Interviewer: The target is a UBP-type zinc finger domain-containing protein from Actinomycetes.

Target sequence: MAAAVSPNGSAPRCDHLDGLSPVPPRSDGCHSCQELGAGWVALLVCESCGWVACSDDSPNQHAKAHYEETDHPIARALEQGTRPRWCYVHRRPV

Starting antibody Fv: VH: QVQLVQSGAEVRKPGASVTVSCKTSGYTFTKDYIVWVRQAPGQGLEWMGVINPNRGNAYFAQKFKGRVTLTRDTSTSTVFMELSSLRSDDTAIYYCARIVEQHHGGISSGILDFWGQGTLVTVSS VL: DIVMTQSPLSLPVTPGEAASISCRSSQSLLYGDGINFLDWYLQKPGQSPQLLIYLVSNRFTGVPHRFSGSGSGTEFTLKISRVEAEDVGVYYCMQHATEMTFGQGTKVEIK

The predicted pose of the binder on its target:
């Protein structure tokens, strides 16, 4: 009976958010980049396990690699709190 | 205040090994990665590898895999680089340097902000 | 590996005059919203390298304003507006988009 209200009013619901529990970030940098001496544009945090990795617009795209290795679908920006989140399955903000 | 102080010059014969130390001070040793870079006479700079002093794990340039070992001792805030199976073309000055994350406009980028004074390793028959 | 190519390799200058050093990368260093992973280091005679400029144009702490950097993509420039005697040494560009690589160096000396 109760209607759900989307934050943006029209985006389809992402069910990959269901069952997520808060997970703290496991680091304050991208360890995979640091092992290369490489930089990053931004950091994402895996909402399933807390793994921290460089964003998809970074040279090495380690967060995308983490999704490809683990199937963990949801990431958030480390520096901007929990919004917006990204779903790798739906390929959009959620 | 931040300092990286390296061990003194070394002379070795081909086939030997050498260990260079890099003692750090003025910051929390375990917070920042340490890289090793070398410079052969009359040549430029060449990255060799990097160690996470907190966990002790290391990553190496492909050229040096199998010959370089990086370790650390957290009680003395010191990292160690061992190069084995030395050849004459390993003659170089070896530097340690600290990587820190520099934040600028929402971006984080690792920079080499402090370097050791360098250690000359001479390999001659 | 990304190859970094500097020119000139040797740059004699008269004190007080400007100097310009070019750095070219074999691949674009441009990512995100205009971020290029290109830094400049100076190695003065008998010293270890020191950071001058990071991310193309940002002067590191204590670096004089006569040093400036510019460029994007595959071509970058370091300029010294008025060269002083303390500026002699070898200048290196370095990329850290991938595994770090350095240019071959530009030796700046007083003539």
């Amino acid at each position: 009976m109760a209607a759900a209200v989307s934050p943006n009013g029209s985006a389809p619901r992402c069910d990959h958010l269901d069952g997520l529990s808060p997970v703290p970030p496991r680091s304050d940098g991208c360890h995979s980049c640091q092992e290369l001496g490489a930089g990053w544009v931004a950091l994402l945090v895996c909402e399933s396990c807390g793994w921290v990795a460089c964003s998809d617009d970074s040279p090495n795209q380690h967060a995308k690699a983490h999704y490809e290795e683990t199937d963990h679908p949801i990431a958030r920006a480390l520096e901007q709190g929990t919004r917006p989140r990204w779903c790798y399955v739906h390929r959009r903000p959620v | 205040q931040v300092q990286l102080v390296q061990s003194g010059a070394e002379v070795r014969k081909p086939g030997a090994s050498v260990t260079v130390s890099c003692k750090t001070s003025g910051y929390t040793f375990t917070k920042d990665y340490i890289v090793w870079v070398r410079q052969a006479p009359g040549q430029g700079l060449e990255w060799m590898g990097v160690i996470n002093p907190n966990r002790g794990n290391a990553y190496f340039a492909q050229k040096f895999k199998g010959r370089v070992t990086l370790t650390r001792d957290t009680s003395t805030s010191t990292v160690f680089m061992e190069l084995s199976s030395l050849r004459s073309d390993d003659t170089a000055i070896y530097y340690c340097a600290r990587i820190v994350e520099q934040h600028h406009g929402g971006i984080s980028s690792g920079i080499l902000d402090f370097w050791g004074q360098g250690t000359l390793v001479t390999v001659s028959s | 590996d990304i190859v970094m190519t500097q020119s000139p390799l040797s740059l004699p200058v008269t004190p007080g005059e400007a100097a310009s050093i070019s750095c070219r990368s074999s691949q674009s260093l441009l990512y995100g919203d205009g971020i290029n992973f290109l830094d400049w280091y100076l190695q003065k005679p008998g010293q270890s390298p020191q950071l001058l400029i990071y991310l193309v144009s940002n002067r590191f702490t204590g670096v004089p304003h006569r040093f400036s950097g510019s460029g994007s993509g595959t071509e970058f420039t370091l300029k010294i507006s008025r060269v002083e005697a303390e500026d002699v040494g070898v200048y290196y560009c370095m990329q850290h988009a991938t595994e770090m690589t350095f240019g071959q160096g530009t030796k700046v000396e007083i003539k």

Designer: Every structure and outcome here is a computed prediction, not a measurement.

Interviewer: Numbering runs sequentially along each chain, with H: marking the antibody's heavy chain and L: its light chain. The first round pairs H:I107E with L:Y31M. The isoleucine grazes target W40 and V41, and the tyrosine rests on target P59. How would you characterise the outcome?

Designer: Predicted binding is greatly impaired, and no reliable pose emerges. Putting charge beside hydrophobic residues could hurt, as could taking a ring off the proline. We keep the starting design as the baseline.

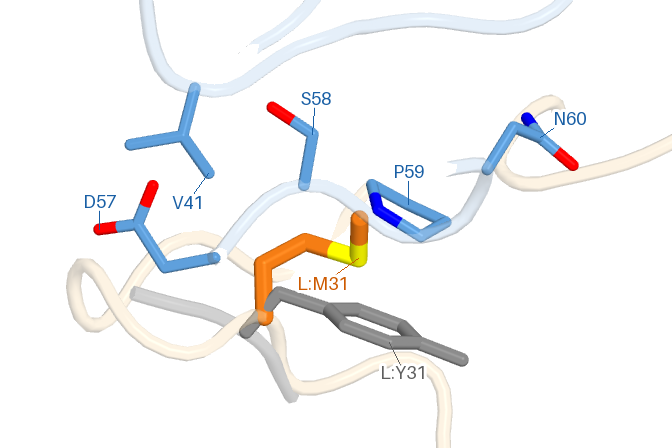
L:Y31M overlaid on the earlier pose near target S58 and P59, with the old side chain gray, the new one orange and target residues blue. Only one of the repeated predictions is pictured each time, with dashes for its possible hydrogen bonds; the text follows the consensus of the predictions, so the two can differ.

Interviewer: Do L:Y31E and L:G32V improve affinity? The tyrosine covers target P59, while the glycine makes a backbone-to-backbone hydrogen bond with target D57.

Designer: No, predicted affinity drops sharply, and the complex cannot be placed confidently. Glutamate would bring negative charge near D57, and branched valine may not suit the glycine's backbone shape. Either could be responsible.

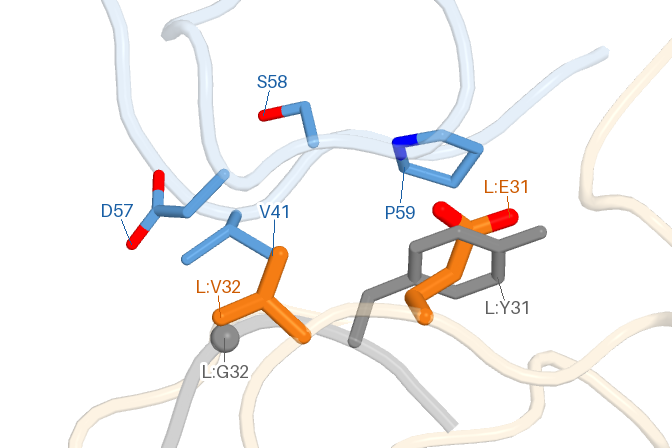
L:Y31E and L:G32V beside target D57 and P59.

Interviewer: Sort H:Y59F with H:G110M: stronger binder, weaker binder or no change? The tyrosine lies against target E35 and L36, and the glycine has no steady contact.

Designer: Stronger binder, by prediction, so this becomes the baseline. Phenylalanine keeps both contacts, methionine reaches target A38 and W40, and L:I35 now meets target V41. Filling empty space with a flexible hydrophobic chain plausibly helps, though neither edit is tested alone.

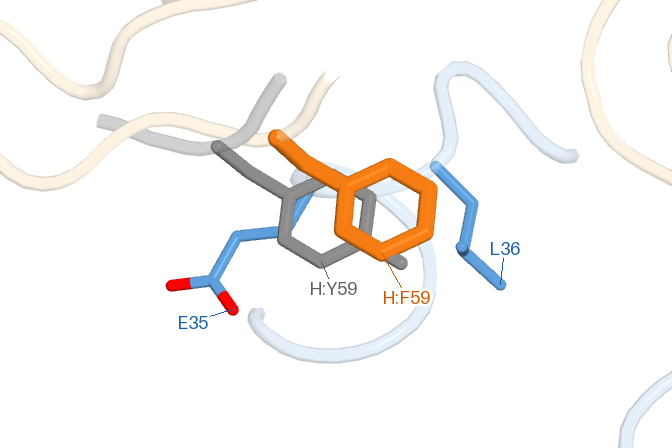
H:Y59F beside target E35 and L36.

Interviewer: Do H:F59K and L:G32N tend to improve or spoil binding? The ring sits on target E35 and L36, and the glycine bonds to target D57's backbone.

Designer: They tend to spoil it in the model. Lysine touches the same residues without forming a salt bridge. Asparagine presses against D57 and hydrogen-bonds to it, but the backbone pairing goes, and L:I35 and L:F37 both lose target V41. The light-chain loop may have shifted.

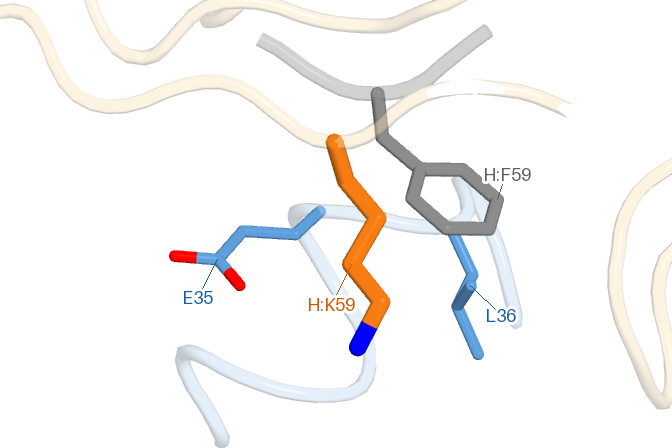
H:F59K beside target E35 and L36.

Interviewer: Are L:D33Q and L:E99W likely to strengthen binding? The aspartate has no lasting contact, and the glutamate only brushes target L36.

Designer: No, they are predicted to be about neutral, so the baseline stands. Glutamine finds no partner, while tryptophan settles on target L36. H:I107 gains target V41 as L:I35 loses it, and H:S108 pairs with target W40's backbone. Extra contacts do not guarantee a better design.

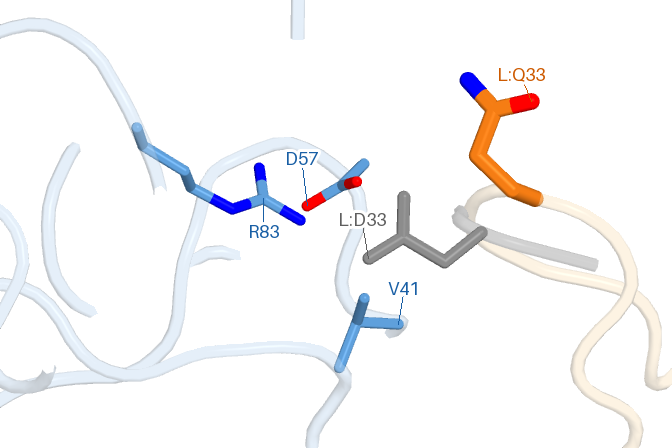
L:D33Q with target V41, D57 and R83.

Interviewer: True or false: H:E101N would outperform the baseline. The glutamate currently leans on target W40.

Designer: True, it is predicted to outperform it, and we carry it forward. Asparagine still touches W40, and H:M110 gains target Q34. My inference is that a shorter, neutral side chain is easier to shelter beside tryptophan than a carboxylate, which is costly to take out of water.

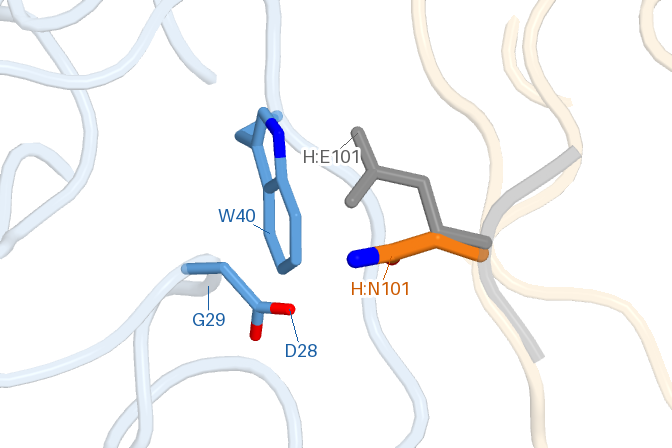
H:E101N with target D28, G29 and W40.

Interviewer: How would you characterise H:F59N with L:T98V? The phenylalanine contacts target E35, and the threonine skims target L36, A38 and N60.

Designer: Predicted binding is essentially unchanged, and neither edit is kept. Asparagine hydrogen-bonds to E35's backbone, perhaps compensating for the missing ring, while valine stays peripheral. H:I99 picks up target G37, and L:I35 lets go of target V41.

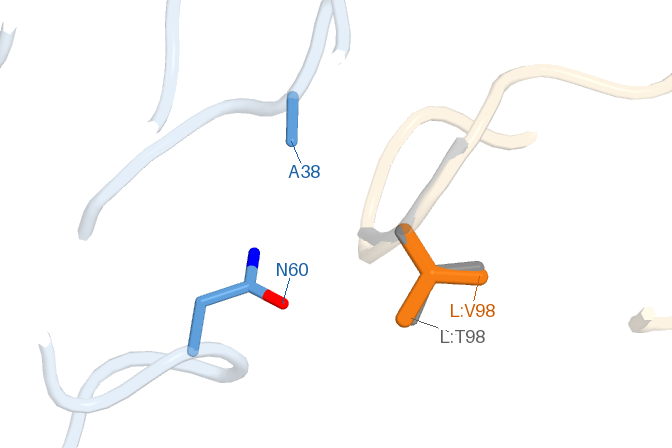
L:T98V near target A38 and N60.

Interviewer: Does L:G32E alone improve affinity? This is the glycine paired with target D57's backbone.

Designer: No, computed affinity falls steeply. Glutamate lies against D57 without the backbone bond. L:D33 also ends up near that like charge, although it gains a salt bridge to target R83. Repulsion probably contributes, but valine and asparagine also appear in losing variants, suggesting that this position needs glycine's small size or flexibility.

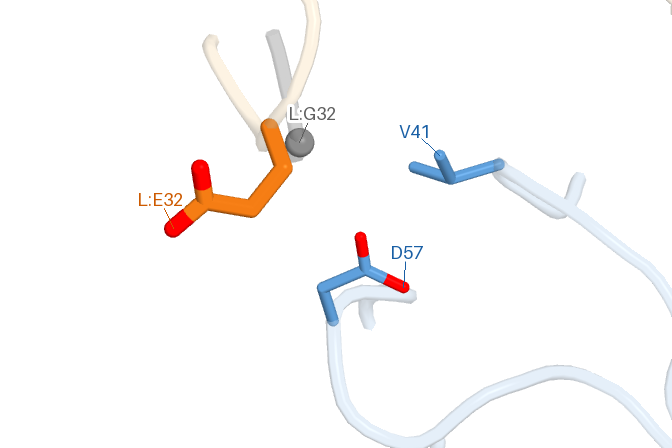
L:G32E near target V41 and D57.

Interviewer: Which bin takes H:Y33S with H:V50N: stronger, weaker or no change? The tyrosine hydrogen-bonds to target H31 and covers target Q34 and E35. The valine also touches E35.

Designer: Weaker, as modelled. Serine scarcely reaches Q34, and the bond to target H31 disappears. Asparagine bonds to the backbone of target E35 and L36, and H:R55 forms a salt bridge with E35. However, H:N101 loses target W40, and target G37 trades L:M100 for H:I99. The new polar contacts apparently cannot replace the lost packing.

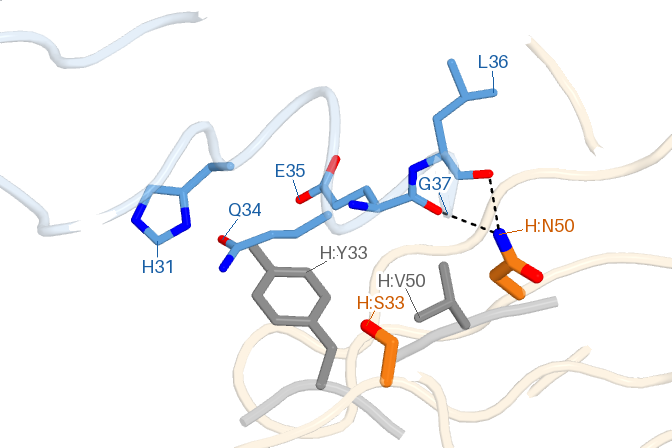
H:Y33S and H:V50N with target H31, Q34, E35 and L36.

Interviewer: Does L:Y31F tend to improve or spoil binding? In this baseline, the tyrosine lies across target S58 and P59.

Designer: It seems to do neither in the predictions, so tyrosine stays. Phenylalanine retains P59, though not S58. The hydroxyl therefore looks dispensable, and the useful feature is probably the aromatic face against proline.

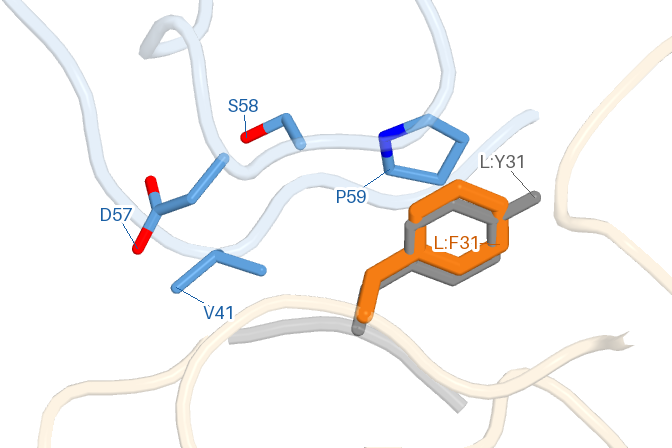
L:Y31F beside target S58 and P59.

Interviewer: Are L:F37Y and L:M100Y likely to strengthen binding? The phenylalanine nestles among target G39, W40, V41 and P59, and the methionine rests on target G37.

Designer: No, they are expected to weaken it greatly, leaving no trustworthy pose. An added hydroxyl might not fit that enclosed spot, or a rigid ring might crowd G37. The pair cannot tell us which.

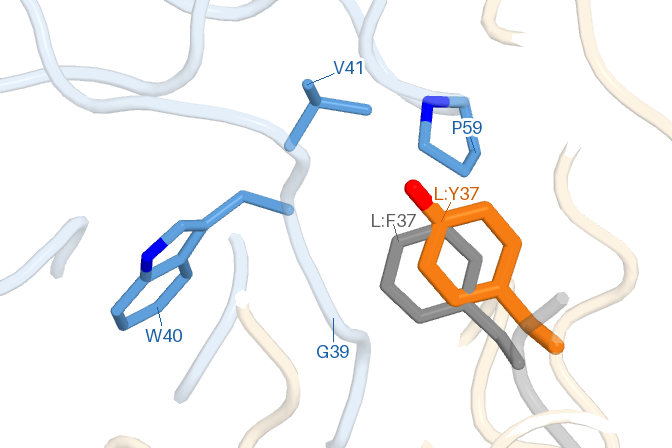
L:F37Y among target G39, W40, V41 and P59.

Interviewer: True or false: H:N101D with L:I35R would beat the baseline. The asparagine touches target W40, and the isoleucine touches target V41.

Designer: False, it is predicted to underperform badly. Aspartate hardly reaches W40, arginine exchanges the V41 contact for a hydrogen bond to W40's backbone, and H:M110 loses target Q34. Both edits add charge around a hydrophobic patch. That fits the earlier benefit of removing glutamate, although arginine could account for this loss.

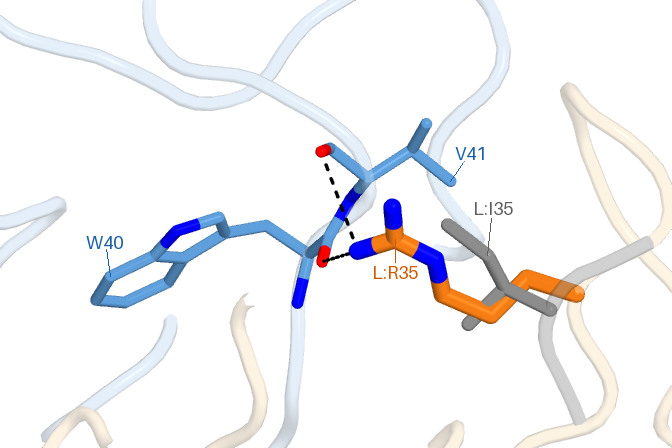
L:I35R beside target W40 and V41.

Interviewer: Characterise the outcome of L:H96V with L:E99L. The histidine pairs backbones with target G39, and the glutamate has only a glancing contact with target L36.

Designer: Predicted binding is impaired. Yet valine preserves the G39 bond, and leucine adds both packing and a backbone bond with target L36. The contacts do not explain this decline.

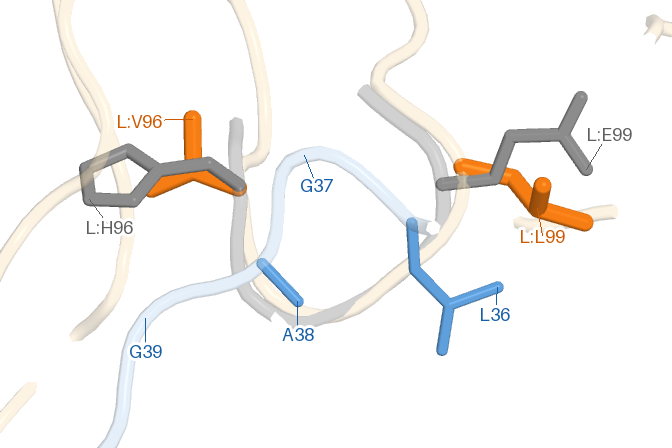
L:H96V and L:E99L along target L36 to G39.

Interviewer: Does affinity improve with H:V50T and L:Y31N? The valine sits against target E35, and the tyrosine against target S58 and P59.

Designer: No, modelled affinity drops a long way, with no dependable pose. Threonine preserves valine's shape but adds polarity, while asparagine removes the ring. Every non-aromatic replacement for L:Y31 so far accompanies a large loss, though always with a second edit.

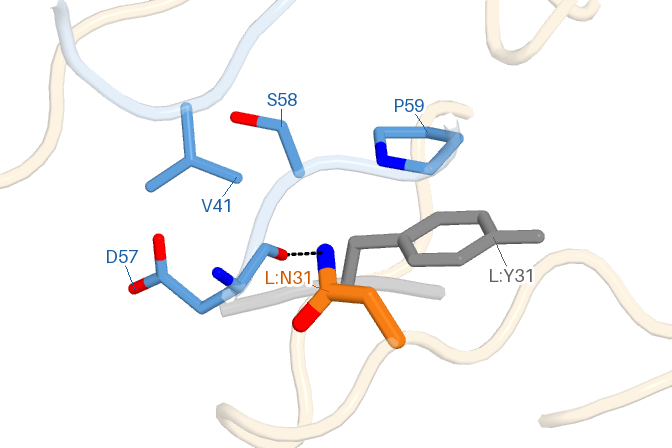
L:Y31N near target S58 and P59.

Interviewer: Sort H:V50Y with L:Y31F as stronger, weaker or unchanged. Again, the original residues contact target E35 and target S58 and P59, respectively.

Designer: A much weaker binder is predicted, without a convincing pose. Since L:Y31F alone is neutral, suspicion falls on H:V50Y. Tyrosine is probably too large for the space valine occupies beside E35.

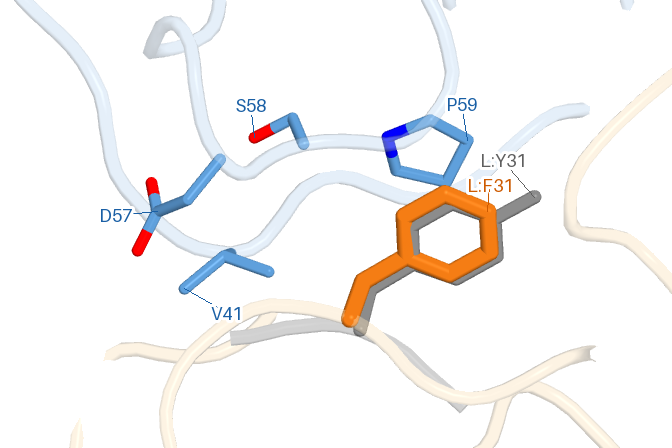
L:Y31F with target D57, S58 and P59.

Interviewer: Do L:E99S and L:M100Q improve or spoil binding? The glutamate just reaches target L36, and the methionine lies on target G37.

Designer: They tend to improve it in the predictions, giving a new baseline. Serine lightly touches target L36, G37 and A38. Glutamine keeps the G37 packing and hydrogen-bonds to its backbone. H:I99 gains G37 too, H:I107 replaces L:I35 on target V41, and H:M110 loses target Q34. Glycine leaves its backbone accessible, so an amide partner makes sense, but the credit belongs to the pair.

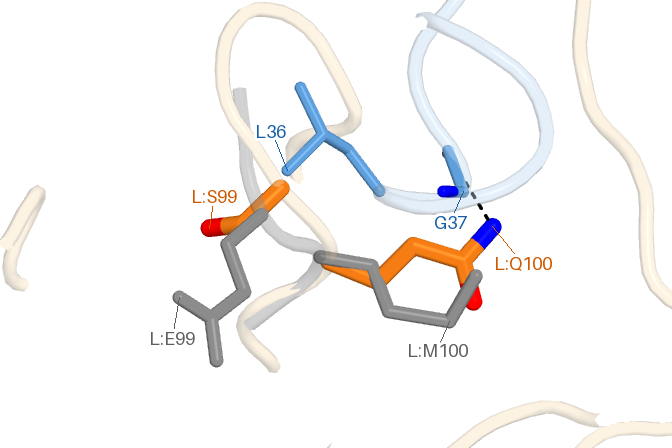
L:E99S and L:M100Q beside target L36 and G37.

Interviewer: Is H:F59Y with H:M110F likely to strengthen binding? The phenylalanine touches target E35, and the methionine now spans target G37, A38 and W40.

Designer: No, the model suggests it weakens it. Tyrosine adds a hydrogen bond to E35, and the new phenylalanine contacts target Q34, A38, G39 and W40, but not G37. H:S108 hydrogen-bonds to W40, while H:N101 loses its contact there. A rigid ring may fit less comfortably than methionine, although the restored tyrosine could also matter.

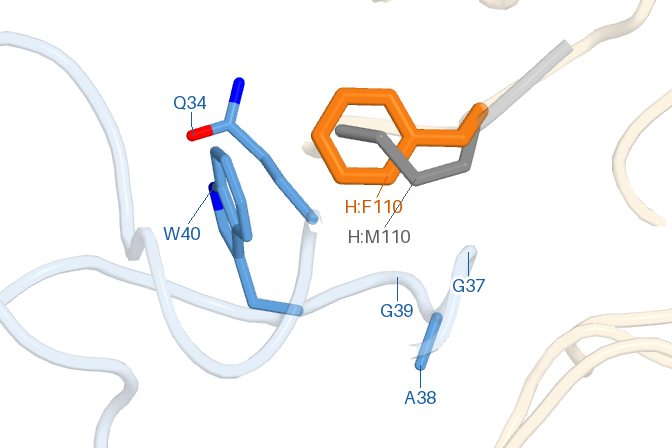
H:M110F among target Q34, A38, G39 and W40.

Interviewer: True or false: H:M110Y with L:Q100F would outperform the baseline. The methionine covers target G37, A38 and W40, and the glutamine touches and hydrogen-bonds to G37.

Designer: False, it would fall far short by prediction, and the antibody adopts a different pose. Tyrosine now lies on target V23, P24 and R26, bonding to the backbones of target P24 and C49. Phenylalanine has no stable contact. Two rings may be more than the original site around G37 can accommodate.

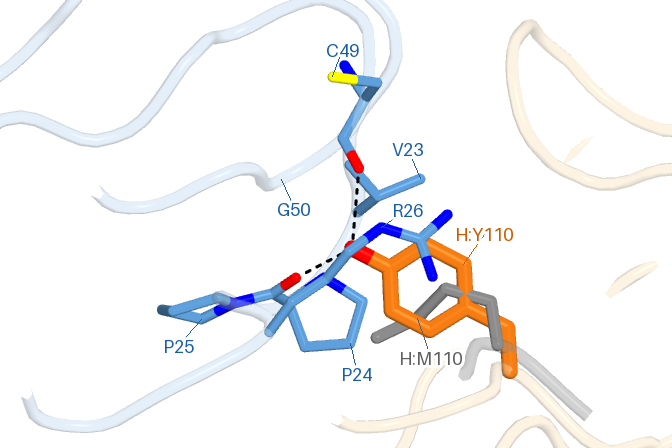
H:M110Y near target V23, P24, R26 and C49, with the old binder overlaid on the new pose.

Interviewer: Which design is best overall?

Designer: The one carrying H:Y59F, H:E101N, H:G110M, L:E99S and L:M100Q. Its interface is confidently modelled, and its predicted binding is far better than the starting design's.

Final sequence: VH: QVQLVQSGAEVRKPGASVTVSCKTSGYTFTKDYIVWVRQAPGQGLEWMGVINPNRGNAFFAQKFKGRVTLTRDTSTSTVFMELSSLRSDDTAIYYCARIVNQHHGGISSMILDFWGQGTLVTVSS VL: DIVMTQSPLSLPVTPGEAASISCRSSQSLLYGDGINFLDWYLQKPGQSPQLLIYLVSNRFTGVPHRFSGSGSGTEFTLKISRVEAEDVGVYYCMQHATSQTFGQGTKVEIK

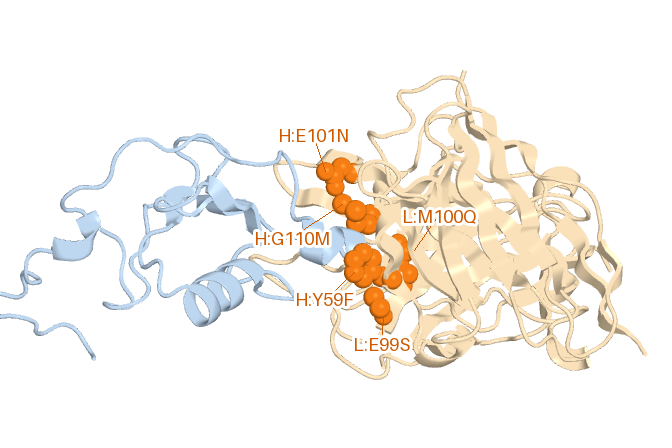
The whole final complex, with the target pale blue, the binder pale orange and side chains that differ from the start as orange spheres.

Interviewer: What does this target want from a binder?

Designer: Around target G37 to V41, the predictions favor snug, uncharged side chains: flexible methionine at H:110, asparagine at H:101 and phenylalanine at L:37, supported by H:I99, H:I107 and H:S108. They also favor partners for the target's backbone, with L:Q100 bonding to G37, L:H96 to G39 and H:S108 to W40, and small serine at L:99.

On one flank, they favor an aromatic ring at L:31 over target P59, L:A97 beside target P59 and N60, and glycine at L:32 against target D57. On the other, they favor H:Y33 across target H31, Q34 and E35, with compact valine at H:50. Position H:59 appears to accept either phenylalanine or asparagine.

They disfavor added charge near target W40 and V41, any tested side chain at L:32, and bulky rings at H:50, H:110 or L:100. Most of this evidence comes from paired edits, so the clearest individual lessons are to prefer asparagine over glutamate at H:101 and to keep glutamate out of L:32.